The target is the sulfur reduction protein DsrE from Pseudomonadota, or possibly one domain of it. Its site combines helical surface with neighbouring loops, and the binder is a nanobody.

Target sequence: MHKIALVIYSTLEGSGNSAIYRAMMFAQELRRAGDDVSVTFDGAGSKAAAELAQPAHRMHGLFNDIRPAVRGVCSYCAKSYGVLDQIEAAGLPLLTDDRGHASLRALLDEGRQIITV

Starting nanobody: QVQLQESGGGLVQAGGSLRLSCAASGYTSGIDRMGWYRQAPGKEREFVAAIYWTGSTYYADSVKGRFTISRDNAKNTVYLQMNSLKPEDTAVYYCAAFRLESLDDDYWGQGTQVTVSS

The predicted pose of the binder on its target:
């Protein structure tokens, strides 16, 4: 059993679209295998979370499939990128443990391998 | 490389039903999502419904409970069952198909007119 944290920094623009698509596919694969998968949207990735949460977004269905694995979105980053209201409206957890930011140490304390996207 | 052909549009009275079809042909391997969009005169194209190869379906709030998207994977065809039609549903309905990994792999049909008279 693998314990994985996928930490998404990419946006859905340009090459980040492919990166996030593949990250969500990896989350699907690991979950099908019974592994323990955590997905965090951090930094500019907070914008991607806001977009993916919208039913109209082209990749919404993939996001929703892995939504049980979504740990949350960095709160400070979501505010800085102007998407905090969208994240709250979507019901996604906001992560604040590191002075309002998502905590890397929390993921390491859980014994997770960290993959950044 | 993907061709989409919509059919099933027409004129219908309010409260009536229509079923739209969208057949995909050409290089259809790897299509992750198909969906329906619509554009009324003087308005921007808007999302209506989508179905993913996972089987998951999603709807715009304005059509939930009235419209149902479905798929026949063997035929690479999606359907939109539209019930309880209202005059505000009048639009050109477009089918779209997406290979989601690349932003350049979105394909659109030419559209089919749906007109709902009061």
């Amino acid at each position: 059993m693998h314990k994985i944290a996928l930490v998404i920094y990419s946006t859905l623009e340009g090459s980040g679209n492919s990166a996030i698509y593949r990250a969500m596919m990896f989350a699907q694969e690991l979950r099908r295998a019974g592994d323990d998968v955590s997905v965090t949207f951090d930094g500019a990735g907070s914008k991607a979370a806001a977009e993916l949460a919208q039913p109209a977004h082209r990749m919404h269905g993939l996001f929703n499939d892995i939504r049980p694995a979504v740990r949350g979105v960095c709160s400070y980053c979501a505010k800085s990128y102007g998407v905090l209201d969208q994240i709250e409206a979507a019901g996604l957890p906001l992560l604040t443990d590191d002075r309002g930011h998502a905590s890397l140490r929390a993921l390491l304390d859980e014994g997770r391998q960290i993959i950044t996207v | 490389q993907v061709q989409l052909q919509e059919s099933g549009g027409g004129l219908v009275q309010a409260g009536g039903s229509l079923r739209l079809s969208c057949a995909a042909s050409g290089y259809t391997s790897g299509i992750d999502r198909m969906g329906w969009y619509r554009q009324a005169p003087g308005k921007e194209r808007e999302f209506v419904a989508a179905i993913y190869w996972t089987g998951s379906t999603y709807y715009a709030d304005s059509v939930k409970g009235r419209f149902t998207i479905s798929r026949d994977n063997a035929k690479n065809t999606v359907y939109l069952q539209m019930n309880s039609l209202k005059p505000e549903d009048t639009a050109v309905y477009y089918c779209a198909a997406f290979r989601l990994e690349s932003l350049d792999d979105d394909y659109w049909g030419q559209g089919t007119q749906v007109t709902v008279s009061s």

Numbering runs sequentially along each chain, without an antibody scheme. On the target, Asn17, Ser18, Tyr21, His60, Gly61, Leu62 and Asn64 lie in helices, while Gly14 and Pro55 through Met59 lie in loops. All structures and binding effects described here are inferred by computation, not observed.

Each design edits the current lead, initially the starting nanobody, and is compared with it. Edits carry forward only when a design becomes the lead.

## Design 1

The edits are Thr54 to Ile, Ser56 to Thr and Tyr59 to Leu in CDR2, with Leu100 to Phe in CDR3. By the model, the design is far less likely to bind, and it has no reliable placement. The CDR2 positions make little or no contact in the lead, whereas Leu100 nestles against target Tyr21, Arg58 and Met59. A rigid ring may fit poorly there, though the other edits could contribute.

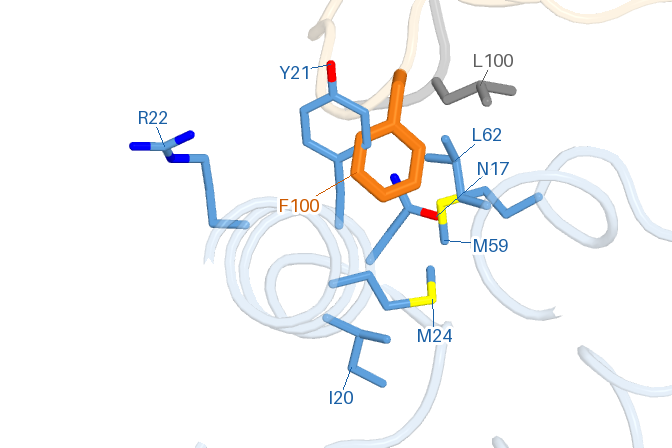
Leu100 to Phe, overlaid on the lead's pose near target Tyr21 and Met59, with the old side chain gray, the new one orange and target residues blue. Only one of the repeated predictions is pictured each time, with dashes for its possible hydrogen bonds; the description keeps to bonds found in a majority of the models.

## Design 2

Ser102 to Gln, in CDR3, leaves the modelled likelihood of binding about the same. Both residues hydrogen-bond to target Arg58 through their backbone, which probably explains why a longer side chain changes so little.

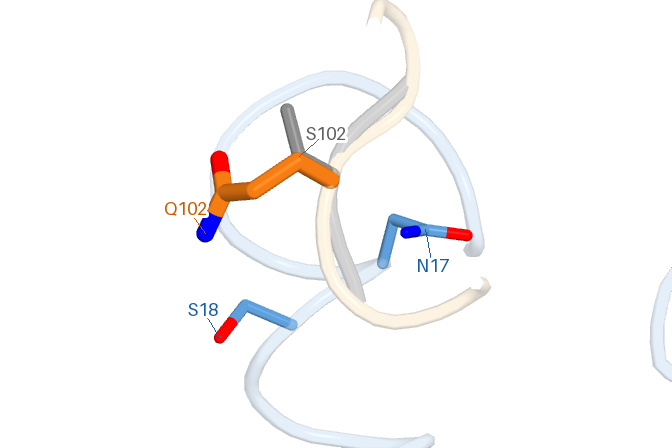
Ser102 to Gln, with target Asn17 and Ser18.

## Design 3

Leu100 to Glu and Glu101 to Leu swap two CDR3 neighbours, making binding far less likely by the model. No dependable pose emerges. The swap puts a charge where leucine meets target Tyr21 and Met59, and removes the glutamate that hydrogen-bonds to target Ser18 and lies against Arg22. Either mismatch could be costly.

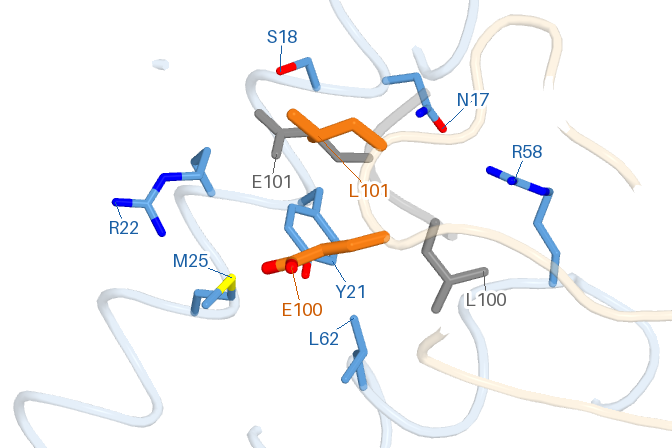
Leu100 to Glu and Glu101 to Leu, overlaid on the lead's pose near target Ser18, Tyr21 and Arg22.

## Design 4

With Tyr58 to Ala in CDR2 and Leu100 to Glu, the model finds the nanobody far less likely to bind and cannot place it with confidence. Alanine lacks the ring that covers target His60 and Gly61 and the hydroxyl for bonding to Asn64. Glu100 again brings charge to a largely nonpolar contact, making it a suspect shared with Design 3, though it is never tested alone.

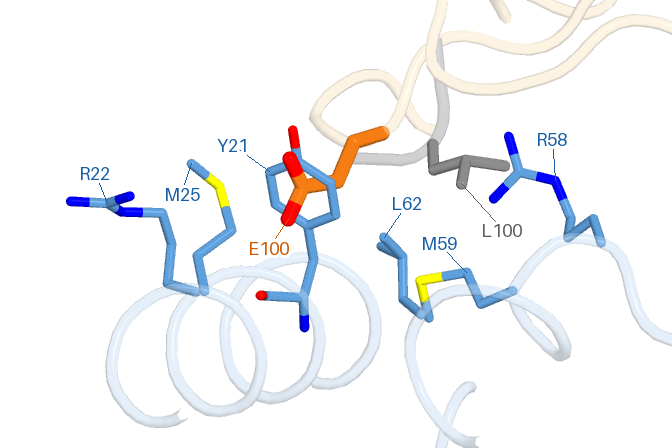
Leu100 to Glu, overlaid on the lead's pose near target Tyr21, Met59 and Leu62.

## Design 5

This design combines Asp32 to Phe in CDR1, Tyr52 to Met and Tyr58 to Gln in CDR2, and Arg99 to Gln in CDR3. Predicted binding becomes far less likely, and the pose is uncertain. In the lead, Asp32 hydrogen-bonds to target Tyr21, Tyr52 to the target backbone around Arg58 and Gly61, and Tyr58 to target Asn64. Disturbing these together may be too much, but no single edit can be blamed.

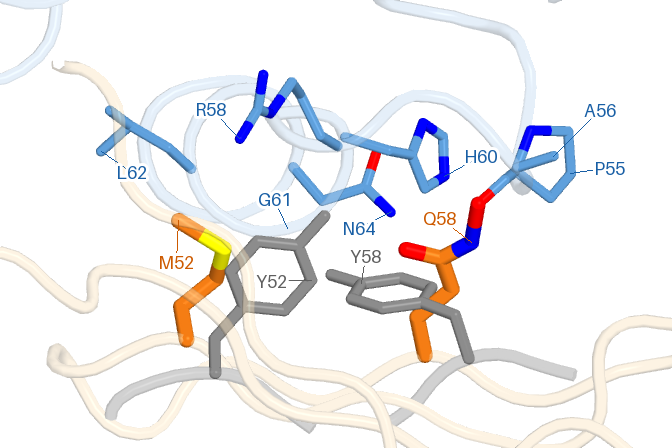
Tyr52 to Met and Tyr58 to Gln, with target His60, Gly61 and Asn64.

## Design 6

After Leu103 to Phe in CDR3, the design is about as likely to bind, by the model. Leucine touches only target Asn17, while the ring also reaches Ser18, Tyr21 and Met59. Binder Arg33 and Tyr37 gain hydrogen bonds to the target backbone at Pro55 and Ala56, but binder Asp32 and Leu100 lose theirs. The gains and losses seem to cancel.

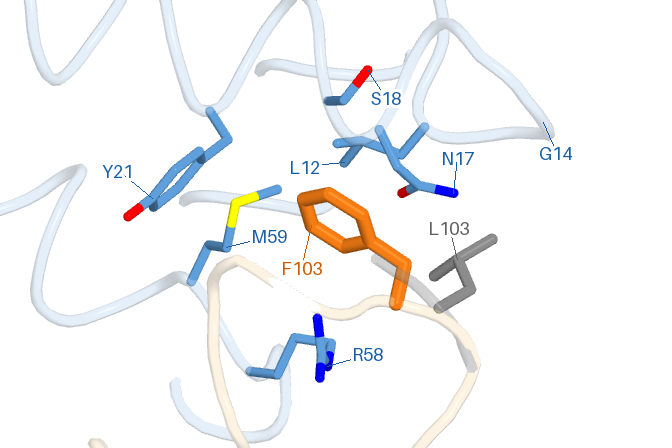
Leu103 to Phe, with target Asn17, Ser18, Tyr21 and Met59.

## Design 7

Thr54 to Ser, in CDR2, makes the design less likely to bind in the model. Threonine has no consistent target contact, and serine only grazes target Asp65. Elsewhere, binder Leu103 gains contact with target Arg58, while binder Arg99 loses its backbone hydrogen bond to it. Any cost of removing the methyl group therefore looks indirect.

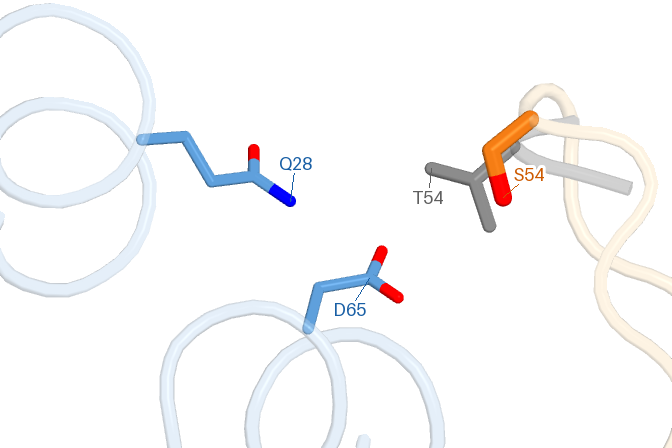
Thr54 to Ser, with target Gln28 and Asp65.

## Design 8

For Arg99 to Ile in CDR3, the model judges binding less likely and settles on no trustworthy pose. Arg99 bonds to target Arg58 through its backbone, which isoleucine shares, so the contacts do not explain the drop. A β-branched side chain may alter the loop's shape.

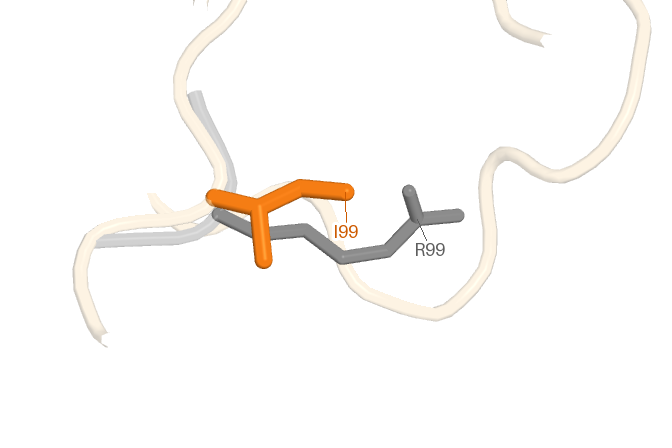
Arg99 to Ile, with no target residue near enough to draw.

## Design 9

Tyr59 to Trp in CDR2 and Ser102 to Lys in CDR3 give a design that is more likely to bind, by the model, and it becomes the current lead. Binder position 59 still just brushes target Pro55, and Lys102 keeps the backbone bond to target Arg58. Binder Asp106 actually loses its salt bridge to that arginine. The contacts offer no reason for the gain, and neither edit can be credited alone.

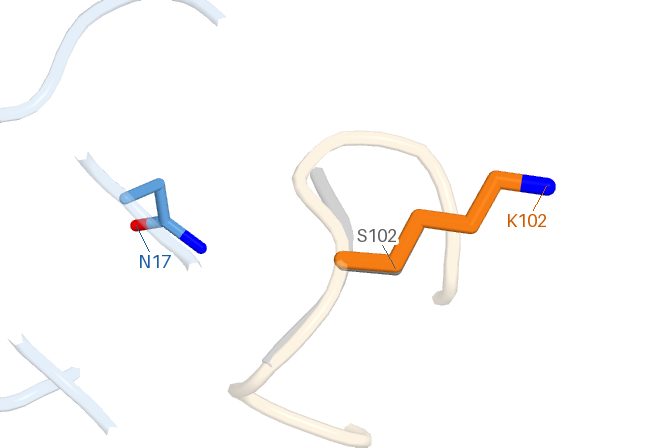
Ser102 to Lys, with target Asn17.

## Design 10

Asp32 to Asn and Arg33 to Leu in CDR1 accompany Tyr52 to Leu and Leu100 to Thr. The result is far less likely to bind, according to the model, with no convincing placement. Leucine side chains cannot supply the hydrogen bonds that Arg33 and Tyr52 make to the target backbone, and Thr100 offers less nonpolar surface to target Tyr21 and Met59. These plausible costs cannot be separated.

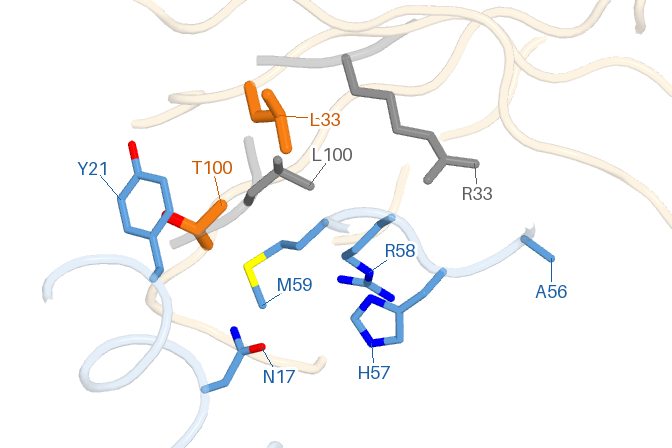
Leu100 to Thr and Arg33 to Leu, with target Tyr21, His57, Arg58 and Met59.

## Design 11

Leu103 to Asn lowers the modelled likelihood of binding. Asparagine keeps the contact with target Asn17 and adds a hydrogen bond to the backbone of target Leu12, and binder Asp106 regains its salt bridge. The new polar contacts may not repay the cost of stripping water from an amide.

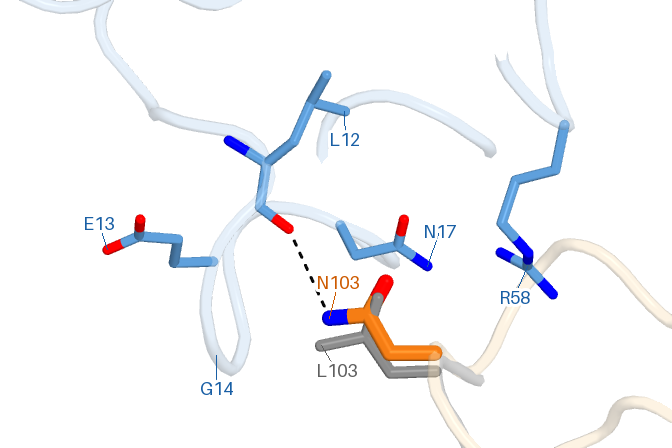
Leu103 to Asn, with target Leu12, Gly14 and Asn17.

## Design 12

With Tyr58 to Thr, the nanobody is more likely to bind by the model, and this design becomes the current lead. The smaller residue still meets target His60 but gives up Gly61 and Asn64. Binder Tyr52 now reaches target Met59, Trp53 trades target Leu62 for Met25, and Thr54 hydrogen-bonds to target Asp65. The benefit may come from CDR2 settling differently, even though binder Arg33 loses its bond to target His57.

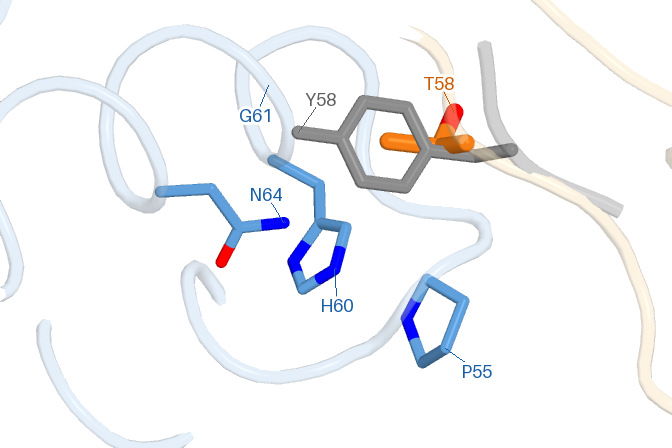
Tyr58 to Thr, with target His60, Gly61 and Asn64.

## Design 13

Leu103 to Phe, now alongside Thr58, leaves the design far less likely to bind in the model. The ring extends from target Asn17 to Arg58 and Met59, and the Asp106 salt bridge returns, while binder Thr54 loses contact with target Asp65. These changes hardly explain so large a fall. The same edit is neutral in Design 6, so its effect evidently depends on the rest of the binder.

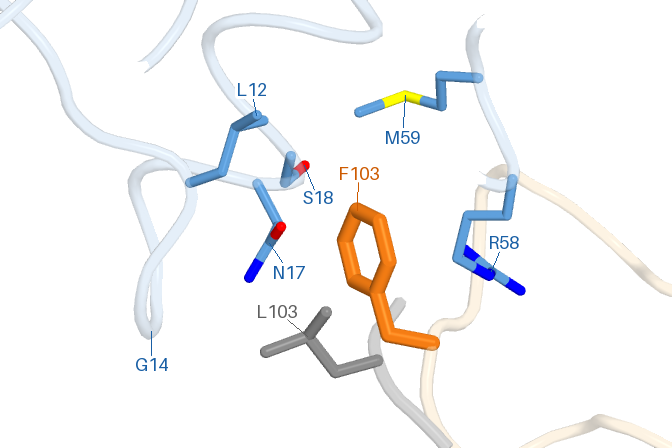
Leu103 to Phe, with target Asn17, Arg58 and Met59.

## Design 14

Thr58 to Tyr joins Leu103 to Phe, and the model rates this design less likely to bind. Tyrosine recovers target Gly61 and Asn64, and Phe103 spreads over target Asn17, Ser18, Tyr21 and Met59. Binder Arg33 shifts its bonding from the backbone of target Arg58 to that of Pro55 through His57, and binder Asp32 leaves target Tyr21. The drop is milder than in Design 13, suggesting that Phe103 is better tolerated with Tyr58.

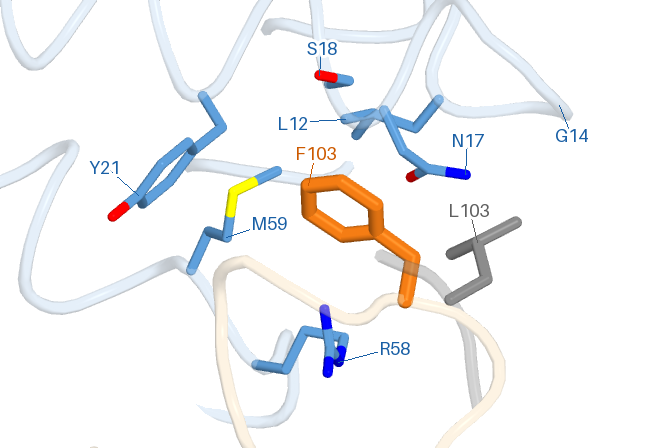
Leu103 to Phe, with target Asn17, Ser18, Tyr21 and Met59.

## Design 15

Tyr52 to Glu and Trp53 to Arg in CDR2 come with Thr58 to Tyr and Leu103 to Phe. By the model, this combination is more likely to bind, and it takes over as the current lead.

Glu52 keeps only the tyrosine's contact with target Gly61, and Arg53 has no lasting contact where tryptophan meets target Met25. Tyr58 again covers target His60, Gly61 and Asn64, while Phe103 touches just Asn17. Binder Arg33 bonds to the target backbone at Pro55 and His57, and framework Tyr37 at Ala56. Only the edits at 52 and 53 distinguish this from Design 14, so that pair shares the credit. Removing two bulky rings may let the binder seat better on the target loop.

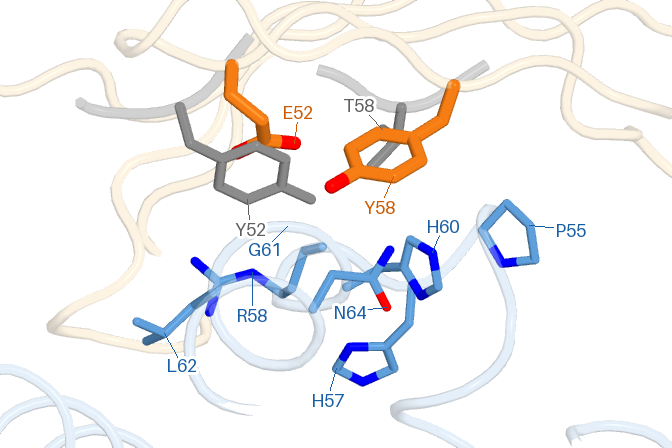
Tyr52 to Glu and Thr58 to Tyr, with target His60, Gly61 and Asn64.

## Design 16

Thr54 to Ser, on this lead, makes binding neither clearly more nor less likely by the model. Neither residue holds a target contact. The penalty seen in Design 7 thus appears to depend on the surrounding sequence.

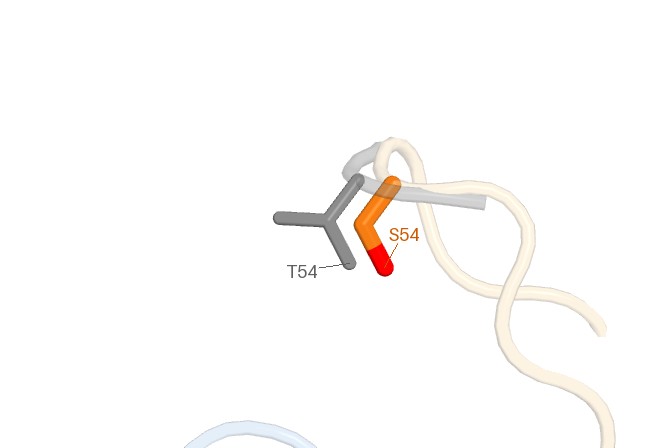
Thr54 to Ser, with no target residue within drawing distance.

## Design 17

The model finds binding less likely after Glu52 to Asp. Aspartate keeps the charge but is one methylene shorter and scarcely reaches target Gly61, so length probably matters. Binder Phe103 picks up target Gly14, but binder Leu100 loses target Leu62, and binder Asp106 no longer rests against target Arg58.

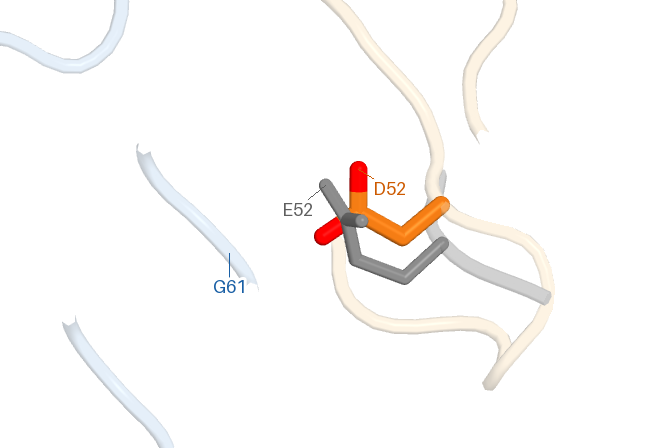
Glu52 to Asp, with target Gly61.

## Design 18

Phe103 to Leu and Asp105 to Tyr, both in CDR3, yield a design less likely to bind, by the model. Position 103 still contacts target Asn17, and position 105 only skims target Arg58 before and after, but binder Asp106 loses its close fit against that arginine. Removing a negative charge near it could contribute, as could losing the phenylalanine ring.

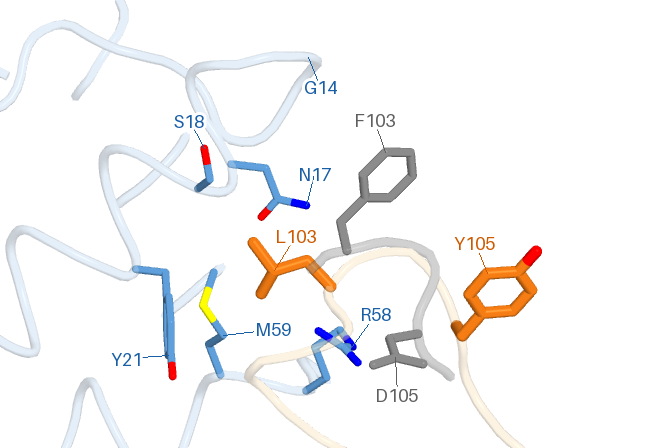
Phe103 to Leu and Asp105 to Tyr, with target Asn17 and Arg58.

## The resulting nanobody

Design 15 is the best overall. By the model, it is far more likely to bind than the starting nanobody, and its interface is predicted with confidence. It carries Tyr52 to Glu, Trp53 to Arg, Tyr59 to Trp, Ser102 to Lys and Leu103 to Phe, with the original Tyr58 restored.

Final sequence: QVQLQESGGGLVQAGGSLRLSCAASGYTSGIDRMGWYRQAPGKEREFVAAIERTGSTYWADSVKGRFTISRDNAKNTVYLQMNSLKPEDTAVYYCAAFRLEKFDDDYWGQGTQVTVSS

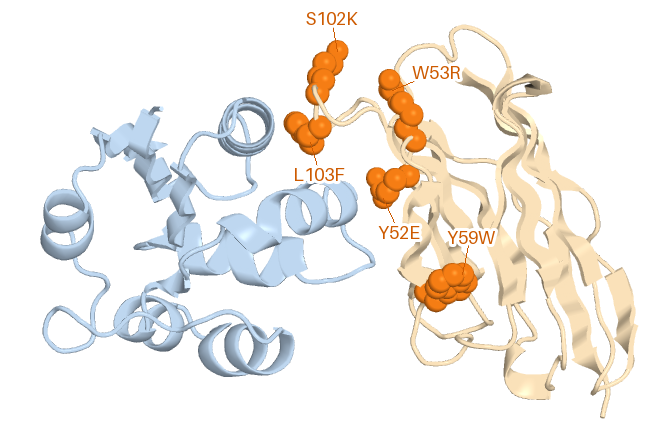
The whole final complex, with the target pale blue, the binder pale orange and side chains that differ from the start as orange spheres.

## What the target wants

The predictions favor a binder that surrounds target Arg58. CDR3 does this with backbone hydrogen bonds from positions 99, 100 and 102, contact from Phe98 and a salt bridge from Asp106, although regaining that bridge does not ensure improvement. Leu100 supplies a nonpolar side chain for target Tyr21, Met59 and Leu62, and Glu101 also lies against Tyr21.

Along the target loop from Pro55 to His57, the model favors hydrogen-bond donors at binder Arg33 and Tyr37, with the ring of framework Phe47 alongside. At target Gly61, it prefers Glu52 to aspartate, in a binder that also carries Arg53. Binder position 58 covers target His60, with threonine favored in the Tyr52 and Leu103 setting and tyrosine once Phe103 is present. Trp59 and Lys102 help as a pair, for unclear reasons.

The predictions argue against asparagine at binder position 103, isoleucine at 99, and Phe103 combined with Thr58. Every design that replaces Leu100 or removes the hydrogen-bonding side chain of Arg33 fares far worse, though always with other edits present. Extra contacts alone are a poor guide here, and an edit needs retesting whenever the rest of the binder changes.